Researcher: How does a minibinder cover exposed hydrophobic side chains while accommodating the polar groups and arginines among them? That is the problem at this largely helical site on a STAS domain-containing protein from Pseudomonadota.

Target: MVYGFLNAFWRHSRQFRTPPGVRSSMATPPIQSVALPRIVDLDALDALREALLDALHAGPVEISAAAVERMSTNGLFMLLSAAETARRAGSELSIVKTSDAVRAAIARLGLAEAFAPLSRDR

Starting binder, 86 residues: MDEIEIRFFFNLIIIVLKKAYGEGASEKEIRRQVKAYAREIKKYIKEGKISKSDYKKFKKEIKEDGDFTEEQKKEIIEIFDSVVNE

The two are predicted to dock like this:
Amino acid sequence: MVYGFLNAFWRHSRQFRTPPGVRSSMATPPIQSVALPRIVDLDALDALREALLDALHAGPVEISAAAVERMSTNGLFMLLSAAETARRAGSELSIVKTSDAVRAAIARLGLAEAFAPLSRDR
Amino acid sequence: MDEIEIRFFFNLIIIVLKKAYGEGASEKEIRRQVKAYAREIKKYIKEGKISKSDYKKFKKEIKEDGDFTEEQKKEIIEIFDSVVNE
Repeated sequence: MVYGFLNAFWRHSRQFRTPPGVRSSMATPPIQSVALPRIVDLDALDALREALLDALHAGPVEISAAAVERMSTNGLFMLLSAAETARRAGSELSIVKTSDAVRAAIARLGLAEAFAPLSRDR
Repeated sequence: MDEIEIRFFFNLIIIVLKKAYGEGASEKEIRRQVKAYAREIKKYIKEGKISKSDYKKFKKEIKEDGDFTEEQKKEIIEIFDSVVNE
């Protein structure tokens, strides 16, 4: 093994910026669908975080909250963090469906203005 | 942690702190939360998951945030530095 190989290895690892599924395509990255579970409580937060991070890495994110019957404060905070993360990465995150429970939680916590730009109005 | 994971982590901290200040949480509760987040940041720096440069950029974002008062910015940063640099 030559010393140039080790240097190239560091450069190659640092230069890994292209998503594996998109090489020289002019097509937009595939939209990542995330369906929120029925109960978004403390027990659901680790799985939600991982799902949001996986989606953020793969492309623009569309969230369906239609099934949600209970929404915790921390679940809402994770959605807001994911949205800001997408914005800063030059991507998008939207909430394409909601439920009465989600809308009530947003209103109760005074987060309507924060969530308004994320709603995809149909 | 890559840039997306680091950003998600820091954004979540900012969002939670803004809510706690906005709800009028006690100074004791605020300091307890800020210390807890500082310990997580310190842990990730020690593990090499977050760089000191990432931490410096995060402090700058807090200093430039329009939704924290200058007193709140000072409090957050002093506690962060106290714990992270301990």

Modeller: All structures and outcomes here come from comparing computed models, not from measurement. Initially, the binder's first helix lies along target L53, F77, M78 and S81, while its third helix forms a salt bridge with target R88. Each round is compared with the parent, the best design so far.

Researcher: What does F8L/I15E/K19L do in the first helix?

Modeller: It ranks far worse. In the parent, binder F8 rests against target L53 and M78, while I15 and K19 cover target F77. The variant cannot be placed reliably. Burying a charge at position 15 is a plausible cost, but no mutation is isolated.

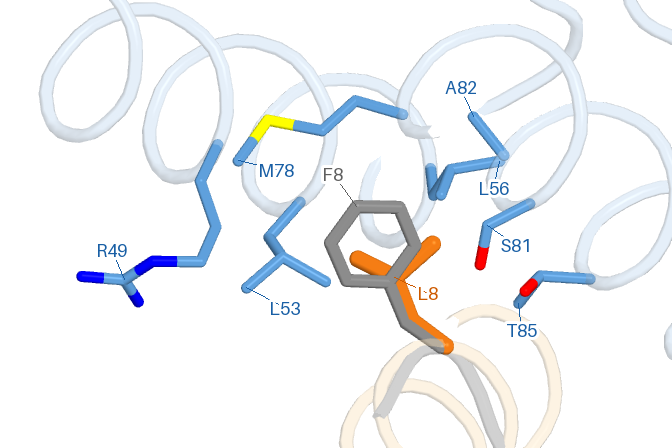
F8L overlaid on the parent pose near target L53, M78 and S81, with the old side chain gray, the new one orange and target residues blue. Throughout, dashed lines are the polar contacts of just the one model drawn; the text counts only contacts that most of the models share.

Researcher: And I15L alone?

Modeller: It is predicted to bind far worse. Leucine meets target F77, L80 and S81 just as isoleucine does, so the contacts do not explain the drop.

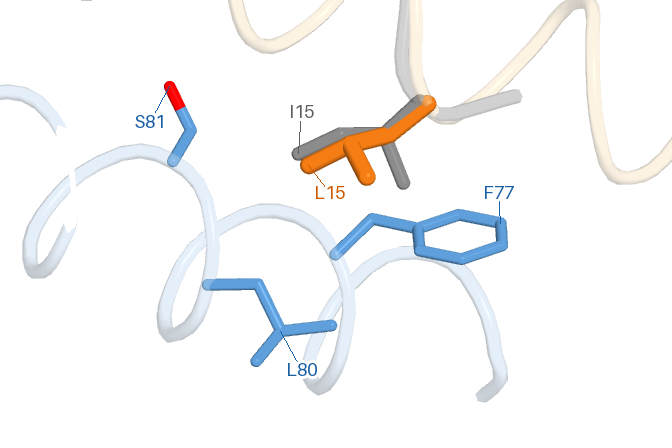
I15L beside target F77, L80 and S81.

Researcher: What about I4L/L12R/I15T/K19M, all along that helix?

Modeller: That is expected to hurt greatly. Binder position 12 loses target F77 and brings a positive charge near target R49, while T15 gives up target L80 and hydrogen-bonds to S81. The pose shifts. Repulsion and reduced hydrophobic cover may both contribute.

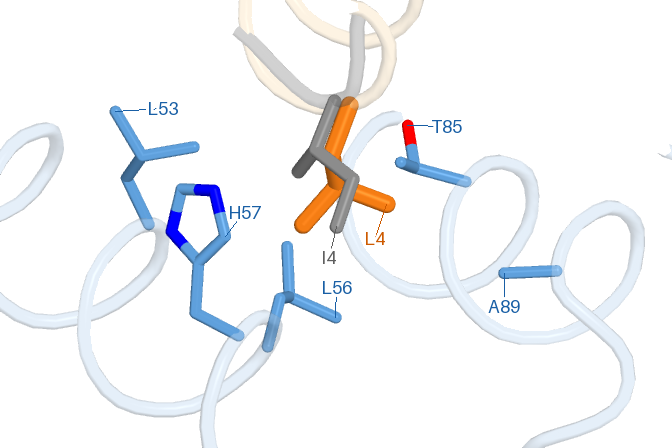
I4L near target L56, H57 and T85, with the parent overlaid on the new pose.

Researcher: How does L12Y/Y37F/E40Q fare?

Modeller: It ranks better and becomes the parent. Binder Y12 keeps leucine's contact with target F77 and also reaches L6, W10 and M78, suggesting that the ring fills more of a hydrophobic hollow. On the binder's second helix, Q40 newly meets target W10 and R11, while F37 only grazes target N7. Credit cannot be divided among them.

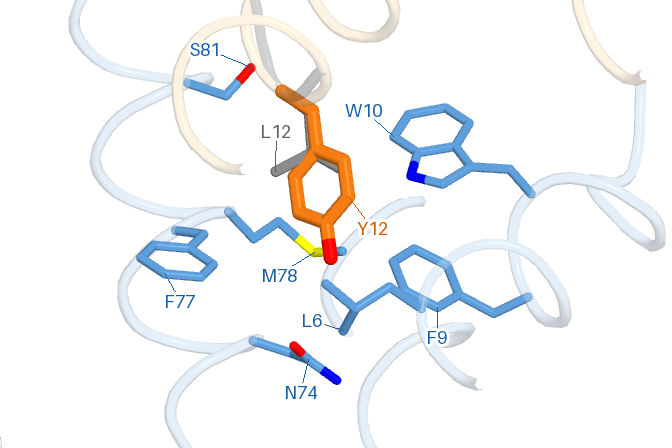
L12Y among target L6, W10, F77 and M78, with the parent overlaid on the new pose.

Researcher: What if Y12I follows?

Modeller: Predicted binding is worse, so tyrosine stays. Isoleucine retains target W10 and M78 but trades L6 and F77 for other neighbours, including target F5 and F9. A short, branched side chain may span this surface less well than a ring.

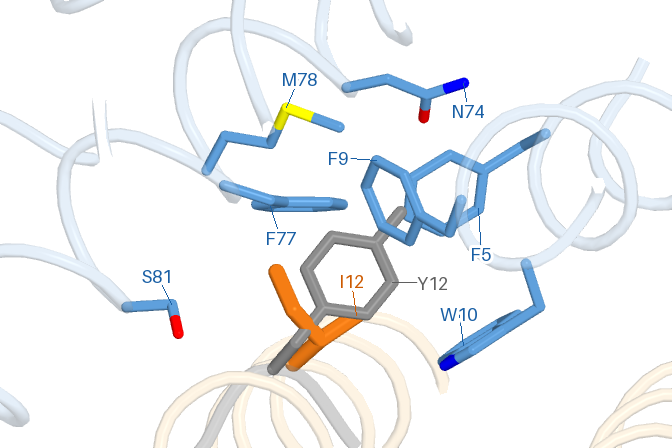
Y12I among target F5, F9, W10, F77 and M78.

Researcher: What comes of D2F/F9R/F37W?

Modeller: The variant ranks far worse. In the binder's opening loop, position 2 loses its hydrogen bond to target H57. Binder R9 still touches target W10, as W37 now does, but sits near target R49, whose salt bridge with binder E5 disappears. These polar costs may outweigh the added packing.

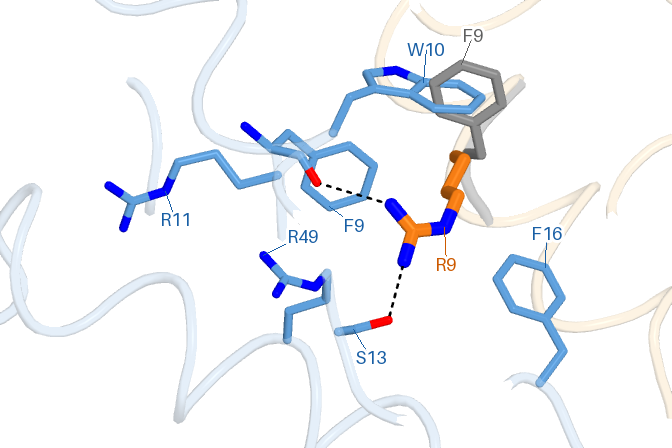
Binder F9R near target F9, W10, F16 and R49.

Researcher: And E23S, farther along the first helix?

Modeller: The ranking is about level, and the parent stays. Glutamate only brushes target Y3 and serine makes no lasting contact, so little seems to be at stake.

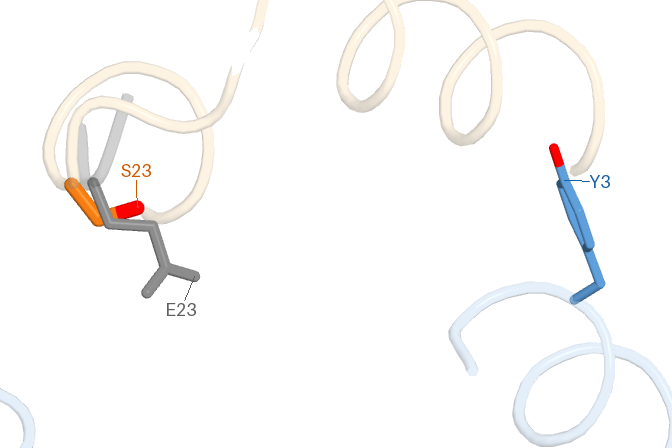
E23S near target Y3.

Researcher: What does R7Q do?

Modeller: It is expected to help, and is carried forward. In the first helix, binder R7 lies against target T85 and R88, putting like charges together. Glutamine still touches target R88 but is neutral, so relief of repulsion is the likely reason.

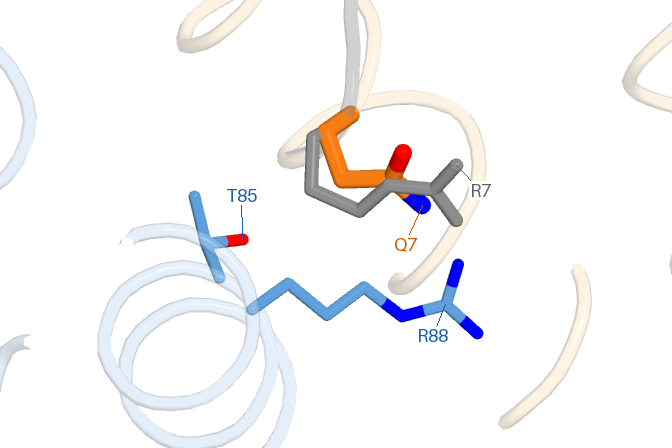
R7Q beside target T85 and R88.

Researcher: How about D2N/F9D/E23M?

Modeller: It is predicted to bind far worse. In the parent, binder D2 and E23 hydrogen-bond to target H57 and Y3 respectively, and binder F9 leans on target W10. Aspartate would be a poor substitute for that ring, but with no dependable pose this remains a guess.

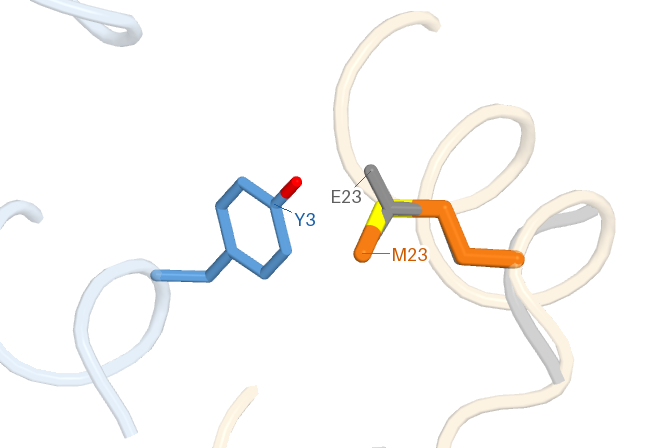
E23M near target Y3, overlaid on the parent pose.

Researcher: What happens with F8L/K19H/A36G/E61Q?

Modeller: This ranks better and is the new parent. Binder L8 keeps most of phenylalanine's partners, including target W10, L53 and M78. H19 preserves lysine's hydrogen bond to the target L109 backbone and adds one to target Y3, which binder E23 releases. G36 loosens contact with target N7, and Q61 rests on target R88 without the salt bridge. No mutation earns sole credit, though F8L now looks an unlikely sole cause of the first round's result.

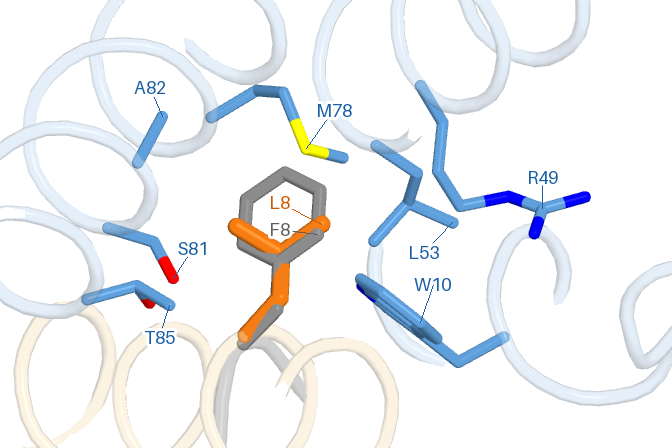
F8L among target W10, L53, M78, S81 and A82.

Researcher: What does Y12F change?

Modeller: Predicted binding is essentially unchanged, and tyrosine is kept. Phenylalanine holds target F77, M78 and S81, exchanging L6 and W10 for F5 and N74. Taken with Y12I, this suggests that the ring matters more than the hydroxyl.

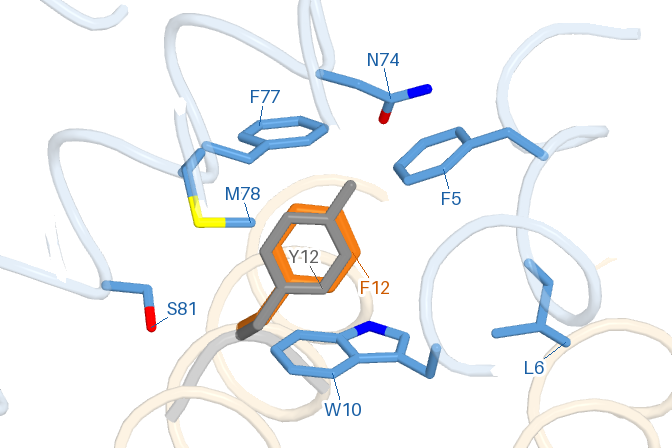
Y12F among target F5, N74, F77, M78 and S81.

Researcher: And E5I/Q7F/A20V/F37R?

Modeller: Together they are expected to hurt badly. Binder I5 cannot keep glutamate's salt bridge to target R49 or its hydrogen bond to the target R14 backbone. V20 and R37 lose target Y3 and N7 respectively. Binder F7 gains target W10 and E84, but in a different pose, so the causes are hard to separate.

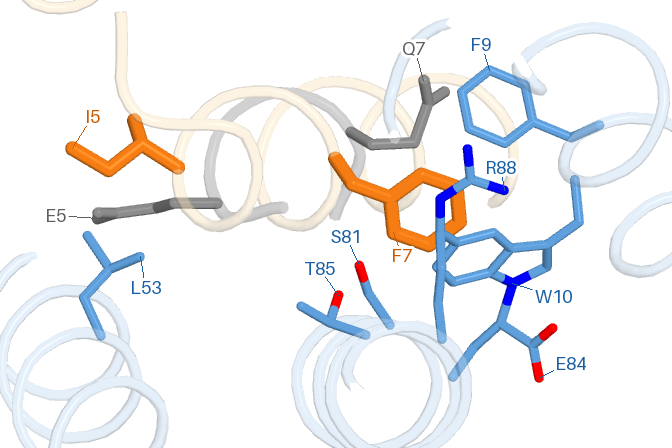
Q7F and E5I near target W10, L53, E84 and R88, with the parent overlaid on the new pose.

Researcher: Where does I4Q/Y12F/Q33E/F37L land?

Modeller: It ranks worse. Binder Q4 adds a hydrogen bond to target H57, but position 33 loses one to the target Y3 backbone, as does H19 to target L109. Position 37 moves from target N7 to Y3 and L6. Since Y12F alone is neutral, the other mutations or the combination probably bear the cost.

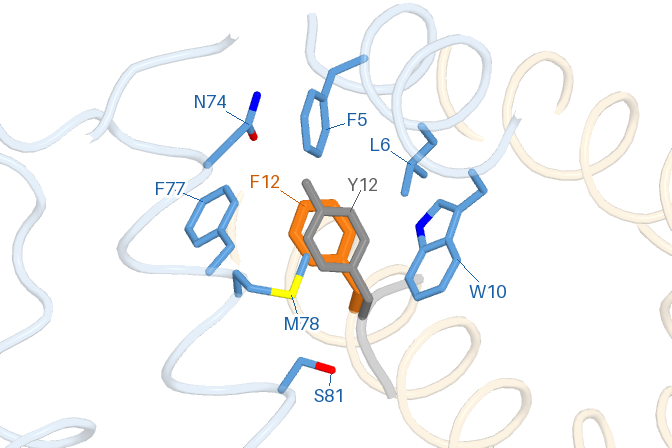
Y12F beside target F5, L6, N74, F77 and M78.

Researcher: What about I4N/L8Y/V16Y?

Modeller: Modelled binding is far worse, and no trustworthy pose emerges. In the parent, these aliphatic residues meet hydrophobic partners: I4 has target L56, L8 has target L53 and M78, and V16 has target L6 and F77. Added polarity or crowding could disrupt that face.

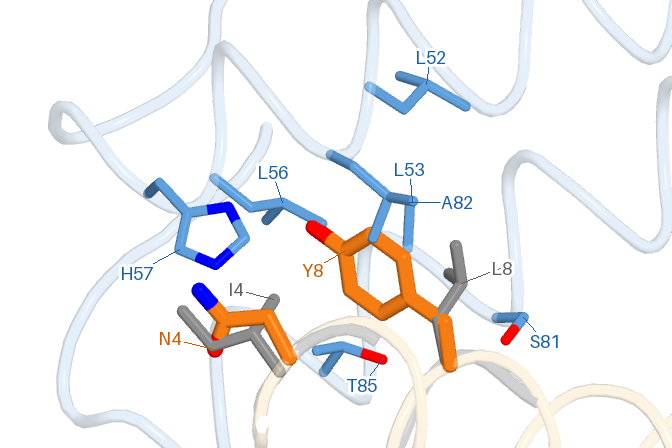
L8Y and I4N near target L53, L56, H57 and S81, overlaid on the parent pose.

Researcher: And L8I/N11L/V16T?

Modeller: That ranks far worse. The pose shifts, and binder I8 leaves target W10, L53 and M78. L11 cannot make asparagine's hydrogen bond to target T85, while T16 loses target L6 and scarcely reaches F77. The central helix seems to lose its fit, though any of these mutations could be responsible.

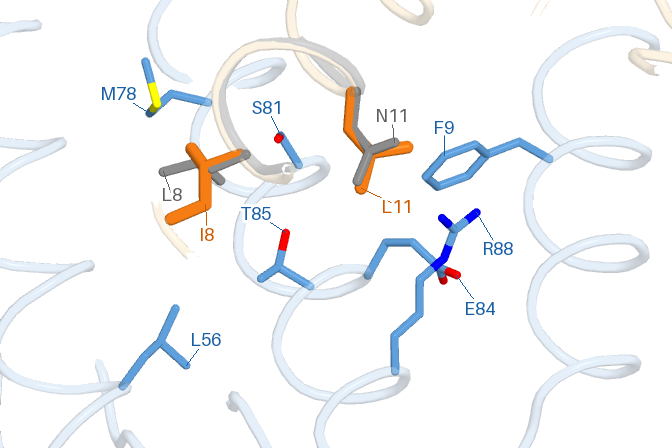
L8I and N11L near target M78, S81, E84 and T85, with the parent overlaid on the new pose.

Researcher: What does G36L do in the second helix?

Modeller: It ranks about the same, so the parent stands. Glycine hardly reaches target N7 and leucine finds no stable partner, consistent with a peripheral position.

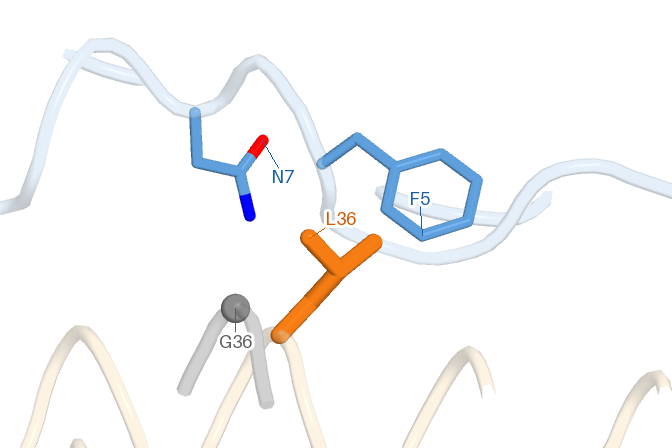
G36L near target F5 and N7.

Researcher: Which design ranks best overall?

Modeller: The one carrying R7Q/F8L/L12Y/K19H/A36G/Y37F/E40Q/E61Q, which is predicted to bind far better than the start, with a confidently modelled interface.

Final binder: MDEIEIQLFFNYIIIVLKHAYGEGASEKEIRRQVKGFARQIKKYIKEGKISKSDYKKFKKQIKEDGDFTEEQKKEIIEIFDSVVNE

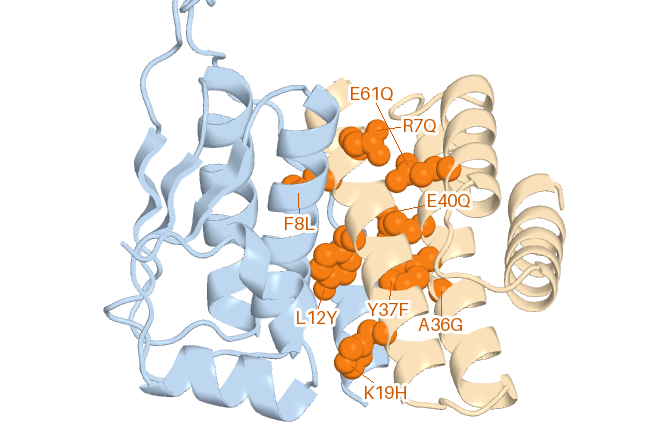
The final complex, with the target pale blue, the binder pale orange and side chains that differ from the start as orange spheres.

Researcher: So what does this target want from a binder?

Modeller: The predictions favor a hydrophobic face on the first helix: leucine or phenylalanine at position 8 against target L53 and M78, an aromatic ring at 12 against target F77 and M78, and isoleucine at 15, where even leucine ranks far worse. Binder I4, F9 and V16 extend that face, though their evidence comes only from combined mutations.

Around it, they favor neutral glutamine over arginine at position 7, beside target R88. Less certainly, they favor polar partners: binder D2 for target H57, E5 for target R49, N11 for target T85, H19 and Q33 for target Y3, and Q40 for target W10 and R11. Binder positions 23 and 36 tolerate the single mutations tried. The predictions argue against placing positive charge near target R49 or R88, putting charged or polar groups in place of the hydrophobic face, and trading the surrounding hydrogen bonds for hydrophobic bulk.